Target: a bacterial (Bacillota) protein containing an NADPH-dependent FMN reductase-like domain; the sequence shown may be only that domain. MKTLIFTGTPRKNGDTMALVKELISHLQGEYKIVNAYDCNIKPCIDCRYCWENSGCAVKDEMQEVYDYIEKCDNVIIASPLYFSELTGPLLSVTSRFQTYYCAKFIRKVKPIEKEKKGGVILVGGGDGSIDKAYSTAKILLKDVNCTEIAPVVYSHNTDKVPSKNDIEALAAVRELANFFNEK

Starting binder, a 64-residue minibinder: QENYTEDDLEEMVFFWRLRVRNAKARAHEGGPKARQAFEQLLAEFKAFLAEMGLEEDLSEFDFN

Modelled complex:
Amino acid sequence: MKTLIFTGTPRKNGDTMALVKELISHLQGEYKIVNAYDCNIKPCIDCRYCWENSGCAVKDEMQEVYDYIEKCDNVIIASPLYFSELTGPLLSVTSRFQTYYCAKFIRKVKPIEKEKKGGVILVGGGDGSIDKAYSTAKILLKDVNCTEIAPVVYSHNTDKVPSKNDIEALAAVRELANFFNEK
Amino acid sequence: QENYTEDDLEEMVFFWRLRVRNAKARAHEGGPKARQAFEQLLAEFKAFLAEMGLEEDLSEFDFN
């Protein structure tokens, strides 16, 4: 089983990564982490290569990510909330999904045959709405052919209780791992 | 035309926003050509919205 995890946090030991580490400890098979704050992936530059061609013309680390997307079983988006949305660097990296959008709406072909399971992990310092960030995450997951998406894992009030101590969020992460581990 | 679902339109608007947002970021780092490219792409996004009969809050694209 192969799981691709996009993380949208600059903190290696912060709340988002605490939940990702808990998930990984229960996942079967291999995983790949794409850290949006620590990767060599440029945003989409609107070159429009993917209007007529499969793939992306920008030759950077995203090419290895496209190869993994082709074969992986699960995709996870994990991010803190910035202004009720996913972080800017995460949106920048996932803007490279433009080629899948173009396949669907411009070239009229299916870019990814393998159906996948999707997951979303969101972290907030307070009790703000997650609706926009969750909607964004689901669009991105559906764009890479996630046909089953688990209930969102949301750890909130992390200013008072860190996610590593958020019993409900940790339990939800284990259920997310169970969801991915099931065949 | 095509009869796009509500989900399709949401996805189209989302990826249009990403393209324009990326162009805005390049305009902050670059010179007048990068700003012209941003303004051109924003105009194309507005034309897309008008063609689809969509209204969107574009205040994030105020350059100042």

No laboratory binding measurements inform this account; every structure, contact and effect described here was computed.

## p.Gln40Ser + p.Met52Tyr

Both mutations fell in the binder's second helix. In the starting design, which served as the first baseline, neither Gln40 nor Met52 made a lasting contact with the target. Predicted binding was essentially unchanged, and the baseline was kept. Ser40 and Tyr52 likewise made no steady contact, which probably explains why swapping a polar side chain for a smaller one, and a flexible side chain for an aromatic one, mattered so little.

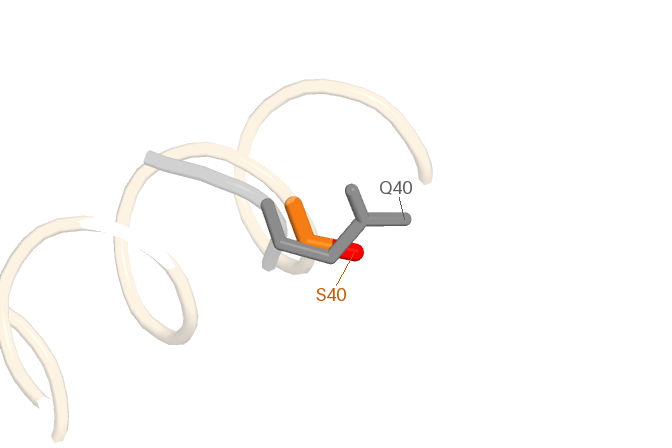
The binder mutation p.Gln40Ser, with the old side chain gray and the new one orange; target residues, blue in these close-ups, are too distant to be drawn. Here and below, any dashes link polar atoms that lie close in one sampled model; a bond that most other predictions lack is treated as absent in the text.

## p.Glu2Arg + p.Phe15Leu

Glu2, in the binder's N-terminal loop, formed a salt bridge with target Lys108. Phe15, in the first helix, lay against target Phe97, Gln98, Tyr101 and Asp143. With both replaced, predicted binding was strongly reduced, and the candidate was dropped. The model could not place this variant reliably, so its new contacts are unknown. Arg2 would bring a positive charge towards Lys108, a likely source of repulsion, but the smaller, non-aromatic Leu15 may have contributed as well.

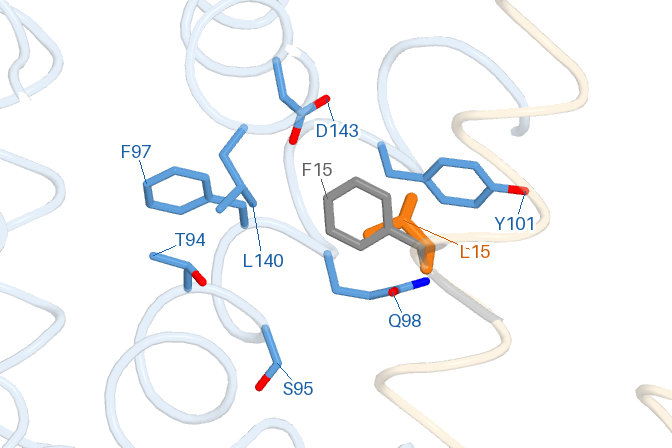
The binder mutation p.Phe15Leu laid onto the earlier design's pose, near target Phe97, Gln98, Tyr101 and Asp143.

## p.Glu10Lys + p.Arg19Pro

Both residues sat in the binder's first helix. Glu10 hydrogen-bonded to target Ser135 and rested against Ile139. Arg19 paired with target Asp46 and lay along Gln98, although it was also close to the like-charged Arg48. The outcome was a large loss: predicted binding was strongly reduced, and the baseline stood. No trustworthy placement was obtained. Proline is poorly tolerated inside helices and carries no charge for Asp46, so Pro19 is a plausible culprit, though Lys10 was not tested separately.

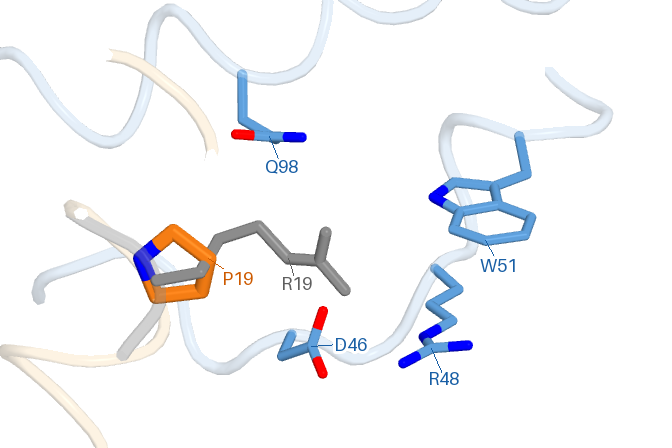
The binder mutation p.Arg19Pro laid onto the earlier design's pose, near target Asp46, Arg48, Trp51 and Gln98.

## p.Arg19Asn + p.Glu44Ala

This candidate removed two charges. Arg19 bridged to target Asp46 and covered part of Gln98; Glu44, in the binder's second helix, formed a salt bridge with target Arg48. Predicted binding was again strongly reduced, so neither mutation was carried forward. The modelled pose was too uncertain for its contacts to be read. Asn19 and Ala44 are both uncharged, and the loss of two opposite-charge pairings probably hurt, but the pair does not show which mattered more.

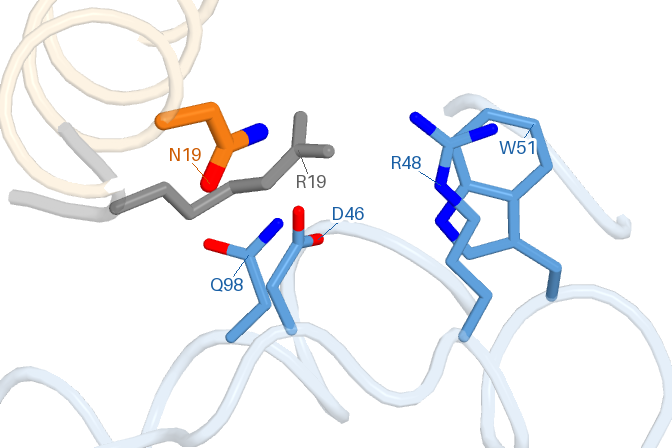
The binder mutation p.Arg19Asn, near target Asp46, Arg48, Trp51 and Gln98.

## p.Glu11Leu + p.Arg26Glu

Glu11, in the first helix, touched target Tyr101, Phe105 and Ile139 and paired with Lys104, but it also sat near the like-charged Asp143. Farther along that helix, Arg26 hydrogen-bonded to the backbone of target Cys44 and lay against Ile45. Together the mutations left predicted binding strongly reduced, and the baseline remained in place. Leu11 still met Tyr101, Phe105 and Asp143, whereas Glu26 made no steady contact. Binder Asp7 gained contact with target Lys142, and Glu10 lost its hydrogen bond to Ser135. Losing the Arg26 contacts may have weighed most, but this candidate alone could not settle that.

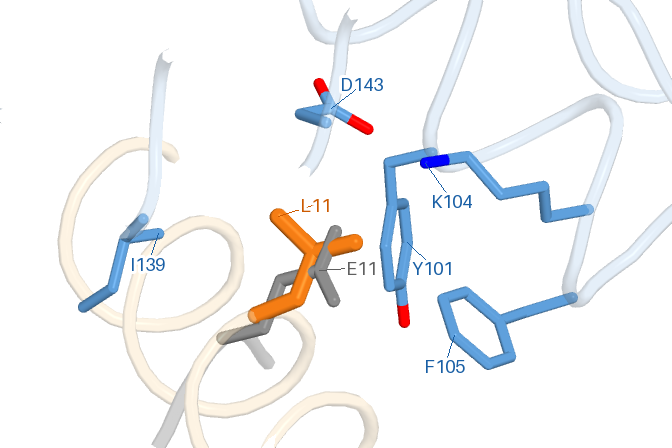
The binder mutation p.Glu11Leu, near target Tyr101, Lys104, Phe105, Ile139 and Asp143.

## p.Gln1Pro + p.Phe63Trp

These mutations lay near the two ends of the binder, both in loops. Neither Gln1 nor Phe63 had a steady contact with the target. Predicted binding was improved, and both mutations were carried into a new baseline. Pro1 and Trp63 did not touch the target steadily either, so the contacts offer no explanation for the gain, nor can it be assigned to one end rather than the other.

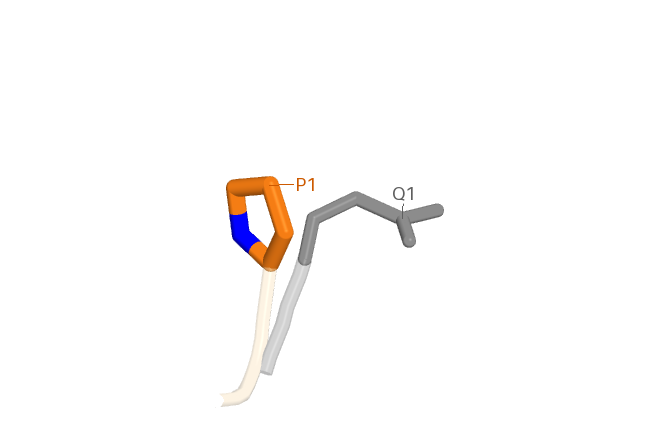
The binder mutation p.Gln1Pro, with no target residue close enough to be drawn.

## p.Glu10Leu

Glu10 was revisited alone, in the baseline that now carried Pro1 and Trp63. It still hydrogen-bonded to target Ser135 and rested against Ile139. Replacing it with leucine left predicted binding essentially unchanged, and Glu10 was retained. Leu10 kept only a thin contact with Ile139 and none with Ser135. The polar contact at this position therefore seemed to contribute little to the prediction.

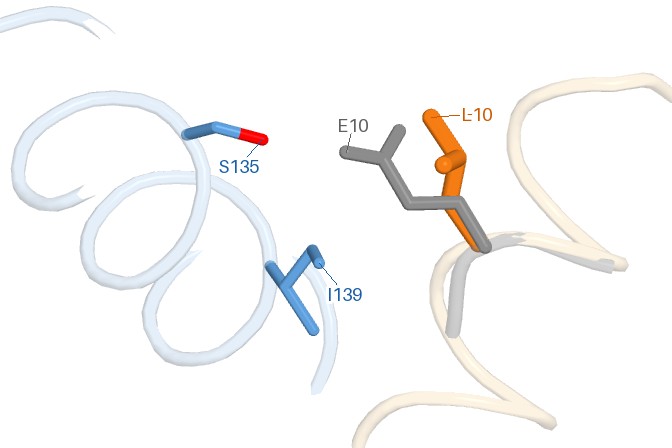
The binder mutation p.Glu10Leu, near target Ser135 and Ile139.

## p.Arg26Glu

Here the charge reversal at position 26 was tried by itself. In the baseline, Arg26 hydrogen-bonded to the backbone of target Cys44 and Ile45 and lay against Ile45. Predicted binding was strongly reduced, and Arg26 stayed. Glu26 held no steady contact. Elsewhere, binder Asn22 lost its hydrogen bond to target Ser95 and Leu41 its contact with Asp46, while Glu11 moved against Asp143. The likely reason is the loss of arginine's long, positively charged side chain, which glutamate could not replace. The mutation was thus damaging without any change at position 11.

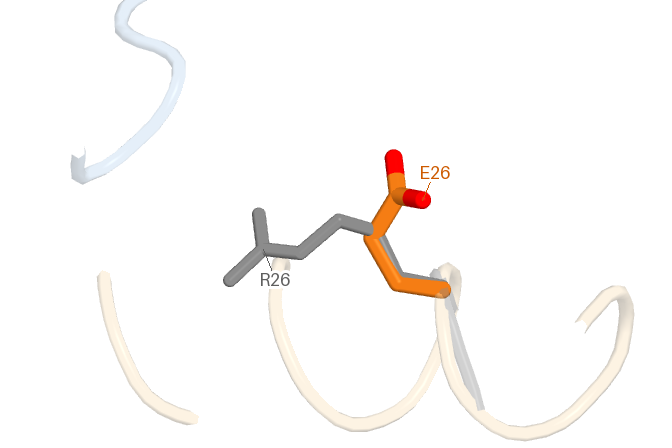
The binder mutation p.Arg26Glu, with the old binder laid onto the new pose and no target residue close enough to be drawn.

## p.Glu2Asp + p.Glu44Gly

Glu2 paired with target Lys108 from the N-terminal loop, and Glu44 paired with target Arg48 from the second helix. With both changed, predicted binding was strongly reduced, and the baseline was not replaced. Neither Asp2 nor Gly44 kept a steady contact. Binder Tyr4 now hydrogen-bonded to Lys108, Asp7 bridged to target Lys142 and Glu11 moved against Asp143, but Asp8 lost its salt bridge with Lys104, and Asn22 lost its hydrogen bonds to Ser95 and the Cys44 backbone. Gly44 has no side chain to pair with Arg48, which may have contributed; the share due to Asp2 was still open.

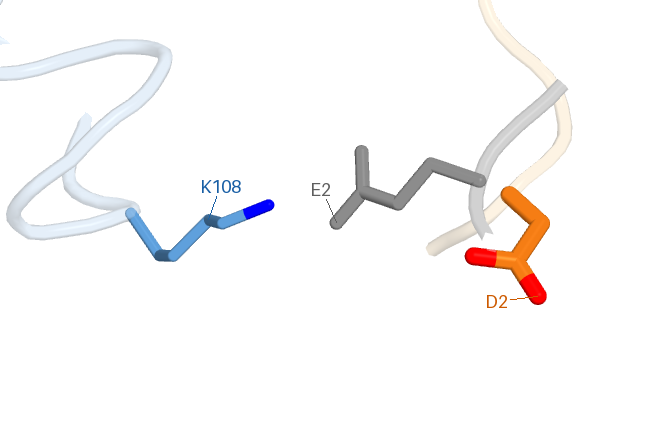
The binder mutation p.Glu2Asp, near target Lys108.

## p.Glu2Asp

The same loop mutation was then made alone, again replacing the Glu2 that paired with target Lys108. Predicted binding was essentially unchanged, and Glu2 remained in the baseline. Asp2 kept the salt bridge, presumably because it preserved the negative charge on a slightly shorter side chain. Set beside the previous candidate, this result pointed to Gly44, or to its combination with Asp2, as the source of that large loss.

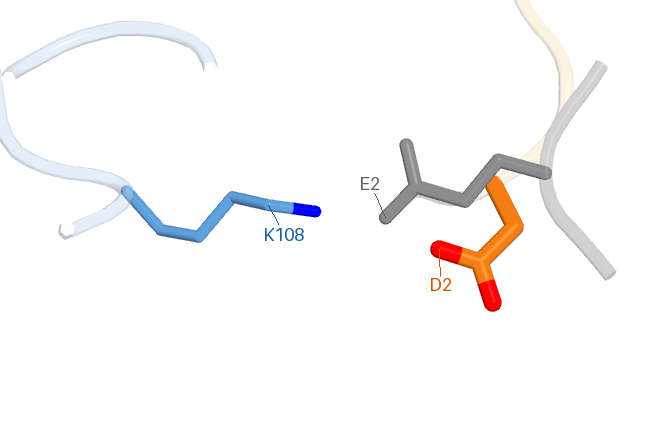
The binder mutation p.Glu2Asp made alone, near target Lys108.

## p.Glu11Thr

Glu11 lay in the middle of the contact made by the first helix. It touched target Tyr101, Phe105 and Ile139, formed a salt bridge with Lys104 and sat near Asp143, which carries the same negative charge. With threonine there, predicted binding was improved, and Thr11 entered the baseline. The new side chain still met Tyr101 and Ile139 but gave up the pairing with Lys104. Relief from repulsion by Asp143 may have outweighed that loss.

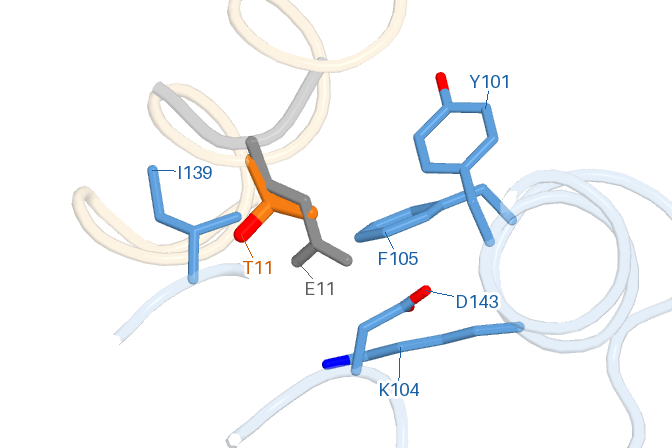
The binder mutation p.Glu11Thr, near target Tyr101, Lys104, Phe105, Ile139 and Asp143.

## p.Phe15Trp + p.Leu41Ala

Phe15 lay against target Phe97, Gln98, Tyr101 and Asp143, while Leu41, in the second helix, only grazed Asp46 and Arg48. Predicted binding was strongly reduced by the pair, and neither mutation was kept. Yet Trp15 retained every contact of Phe15, added Ser95 and hydrogen-bonded to Asp143; Ala41 touched nothing steadily. Around them, binder Arg19 exchanged its salt bridge with Asp46 for a hydrogen bond to Gln98, Arg26 took up the pairing with Asp46, Tyr4 hydrogen-bonded to Lys108, and Asn22 lost the Cys44 backbone. Tryptophan's extra bulk may have disturbed the fit, but the contacts do not settle the matter.

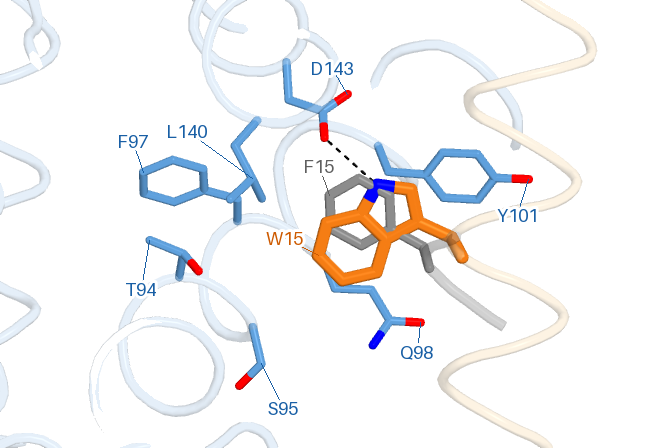
The binder mutation p.Phe15Trp, near target Ser95, Phe97, Gln98, Tyr101 and Asp143.

## p.Arg26Gln

Arg26, hydrogen-bonded to the backbone of target Cys44 and resting on Ile45, was next exchanged for a neutral polar residue. Predicted binding was reduced, though less severely than with glutamate, and Arg26 was kept. Gln26 made no steady contact. Polarity alone was apparently not enough here; the shorter, uncharged side chain did not replace arginine.

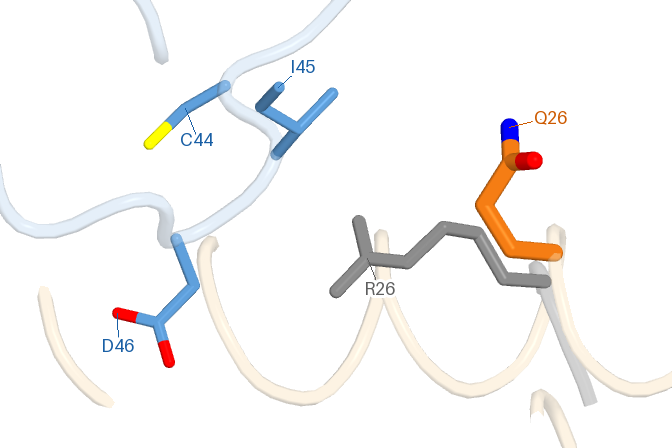
The binder mutation p.Arg26Gln, near target Cys44, Ile45 and Asp46.

## p.Tyr4His + p.Asn22Glu

Tyr4, in the N-terminal loop, lay against target Phe105. Asn22, in the first helix, hydrogen-bonded to Ser95 and to the backbone of Cys44. The double mutation left predicted binding strongly reduced, and the baseline did not change. His4 had no steady contact, and Glu22 touched only target Pro43. An aromatic contact and two hydrogen bonds had disappeared, a plausible cause of the loss, but the two positions could not be separated.

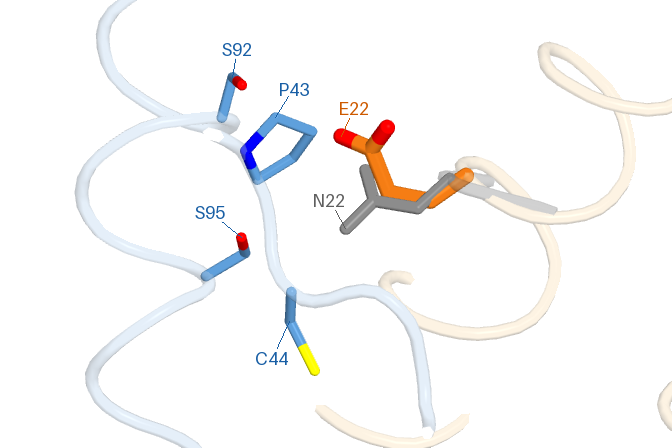
The binder mutation p.Asn22Glu, near target Pro43, Cys44, Ser92 and Ser95.

## p.Thr11Trp

Position 11 was tested again, this time with a large aromatic residue. Thr11 touched target Tyr101 and Ile139. Predicted binding was strongly reduced, so Thr11 stayed. Trp11 met more of the target, reaching Lys104, Phe105, Ile139, Lys142 and Asp143, but no longer Tyr101. More contact did not mean a better prediction, and the side chain was probably too large for this position.

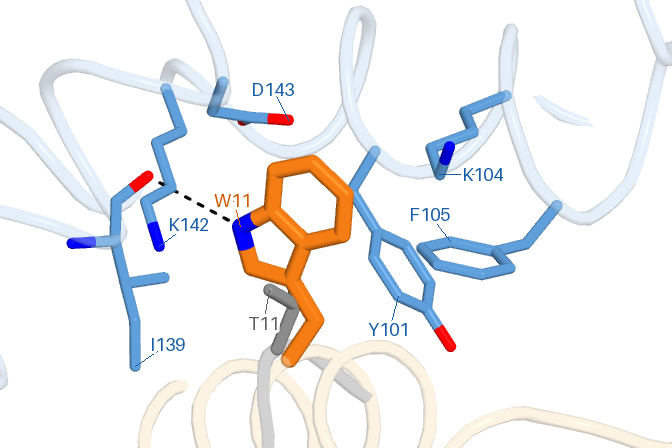
The binder mutation p.Thr11Trp, near target Tyr101, Lys104, Phe105, Ile139, Lys142 and Asp143.

## p.Phe15Met

In the baseline, Phe15 rested on target Phe97, Gln98, Tyr101 and Asp143. Changing it alone to methionine left predicted binding essentially unchanged, and Phe15 was retained. Met15 still lay against Phe97, Gln98 and Tyr101, losing only Asp143. A flexible nonpolar side chain seemingly served about as well as the aromatic ring.

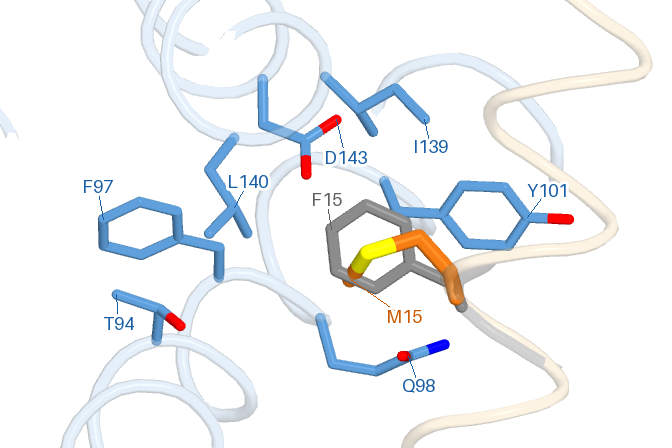
The binder mutation p.Phe15Met, near target Phe97, Gln98, Tyr101 and Asp143.

## p.Phe14Leu + p.Phe15His

These neighbors in the first helix faced different parts of the target. Phe14 lay against Thr136, Ile139 and Leu140; Phe15 met Phe97, Gln98, Tyr101 and Asp143. Predicted binding was improved, and both mutations joined the baseline. Leu14 kept all three of its predecessor's contacts. His15 stayed against Phe97, Tyr101 and Asp143 and added hydrogen bonds to Gln98 and Asp143. Binder Thr11 also reached Phe105 and Arg21 reached Leu91, while Glu10 lost Ser135 and Ile139. Histidine's ability to pair with polar neighbors may have helped, but Leu14 was not tested apart from it.

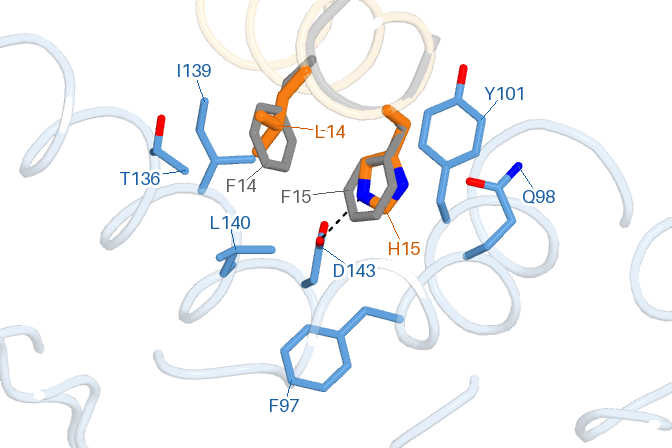
The binder mutations p.Phe14Leu and p.Phe15His, near target Phe97, Gln98, Tyr101, Thr136, Ile139, Leu140 and Asp143.

## The final design and its lessons

The last baseline was the best design overall. It carried p.Gln1Pro + p.Glu11Thr + p.Phe14Leu + p.Phe15His + p.Phe63Trp, and its predicted binding was greatly improved over the starting design.

Final binder: PENYTEDDLETMVLHWRLRVRNAKARAHEGGPKARQAFEQLLAEFKAFLAEMGLEEDLSEFDWN

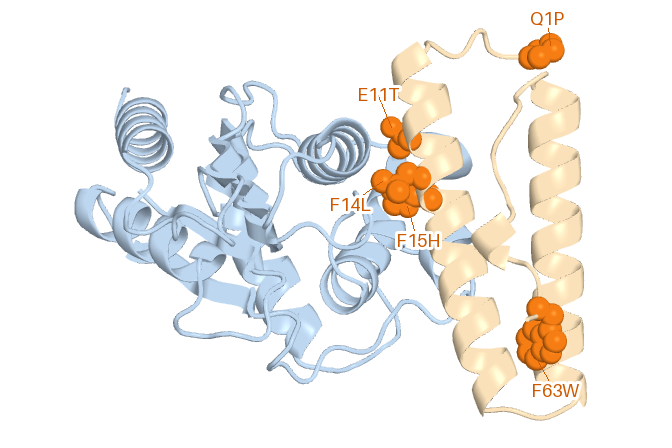
The whole final complex, with the target pale blue, the binder pale orange and the side chains that differ from the starting design shown as orange spheres.

The predictions favor a binder whose first helix carries most of the interface. Its clearest requirement is arginine at position 26, reaching the backbone of target Cys44: glutamate and glutamine each lowered the prediction when tried alone. Position 11 favors a small, uncharged side chain such as threonine beside target Tyr101 and Ile139; glutamate did less well there, and tryptophan much worse.

Position 14 suits a nonpolar side chain against target Thr136, Ile139 and Leu140. Position 15 accepts phenylalanine or methionine about equally. Histidine, which can also pair with target Gln98 and Asp143, appeared in the best design, though only together with Leu14. Leucine and tryptophan at position 15 were seen only in poor pairs, so neither is ruled out.

Charge matching is the sensible default around the edges. An acid at position 2 suits target Lys108, and aspartate served as well as glutamate. Arg19 opposite target Asp46 and Glu44 opposite target Arg48 are best kept, although their replacements were always tested alongside other mutations. The same caution applies to Tyr4, against target Phe105, and to Asn22, near target Cys44 and Ser95. Position 10 appears more permissive, since leucine changed little.

What the predictions advise against is losing arginine at position 26, placing a bulky side chain at position 11 and, less certainly, putting proline within the first helix or reversing the charge facing Lys108. The gain from the mutations near the binder's ends remains unexplained, and a larger number of contacts was not a reliable sign of a better candidate.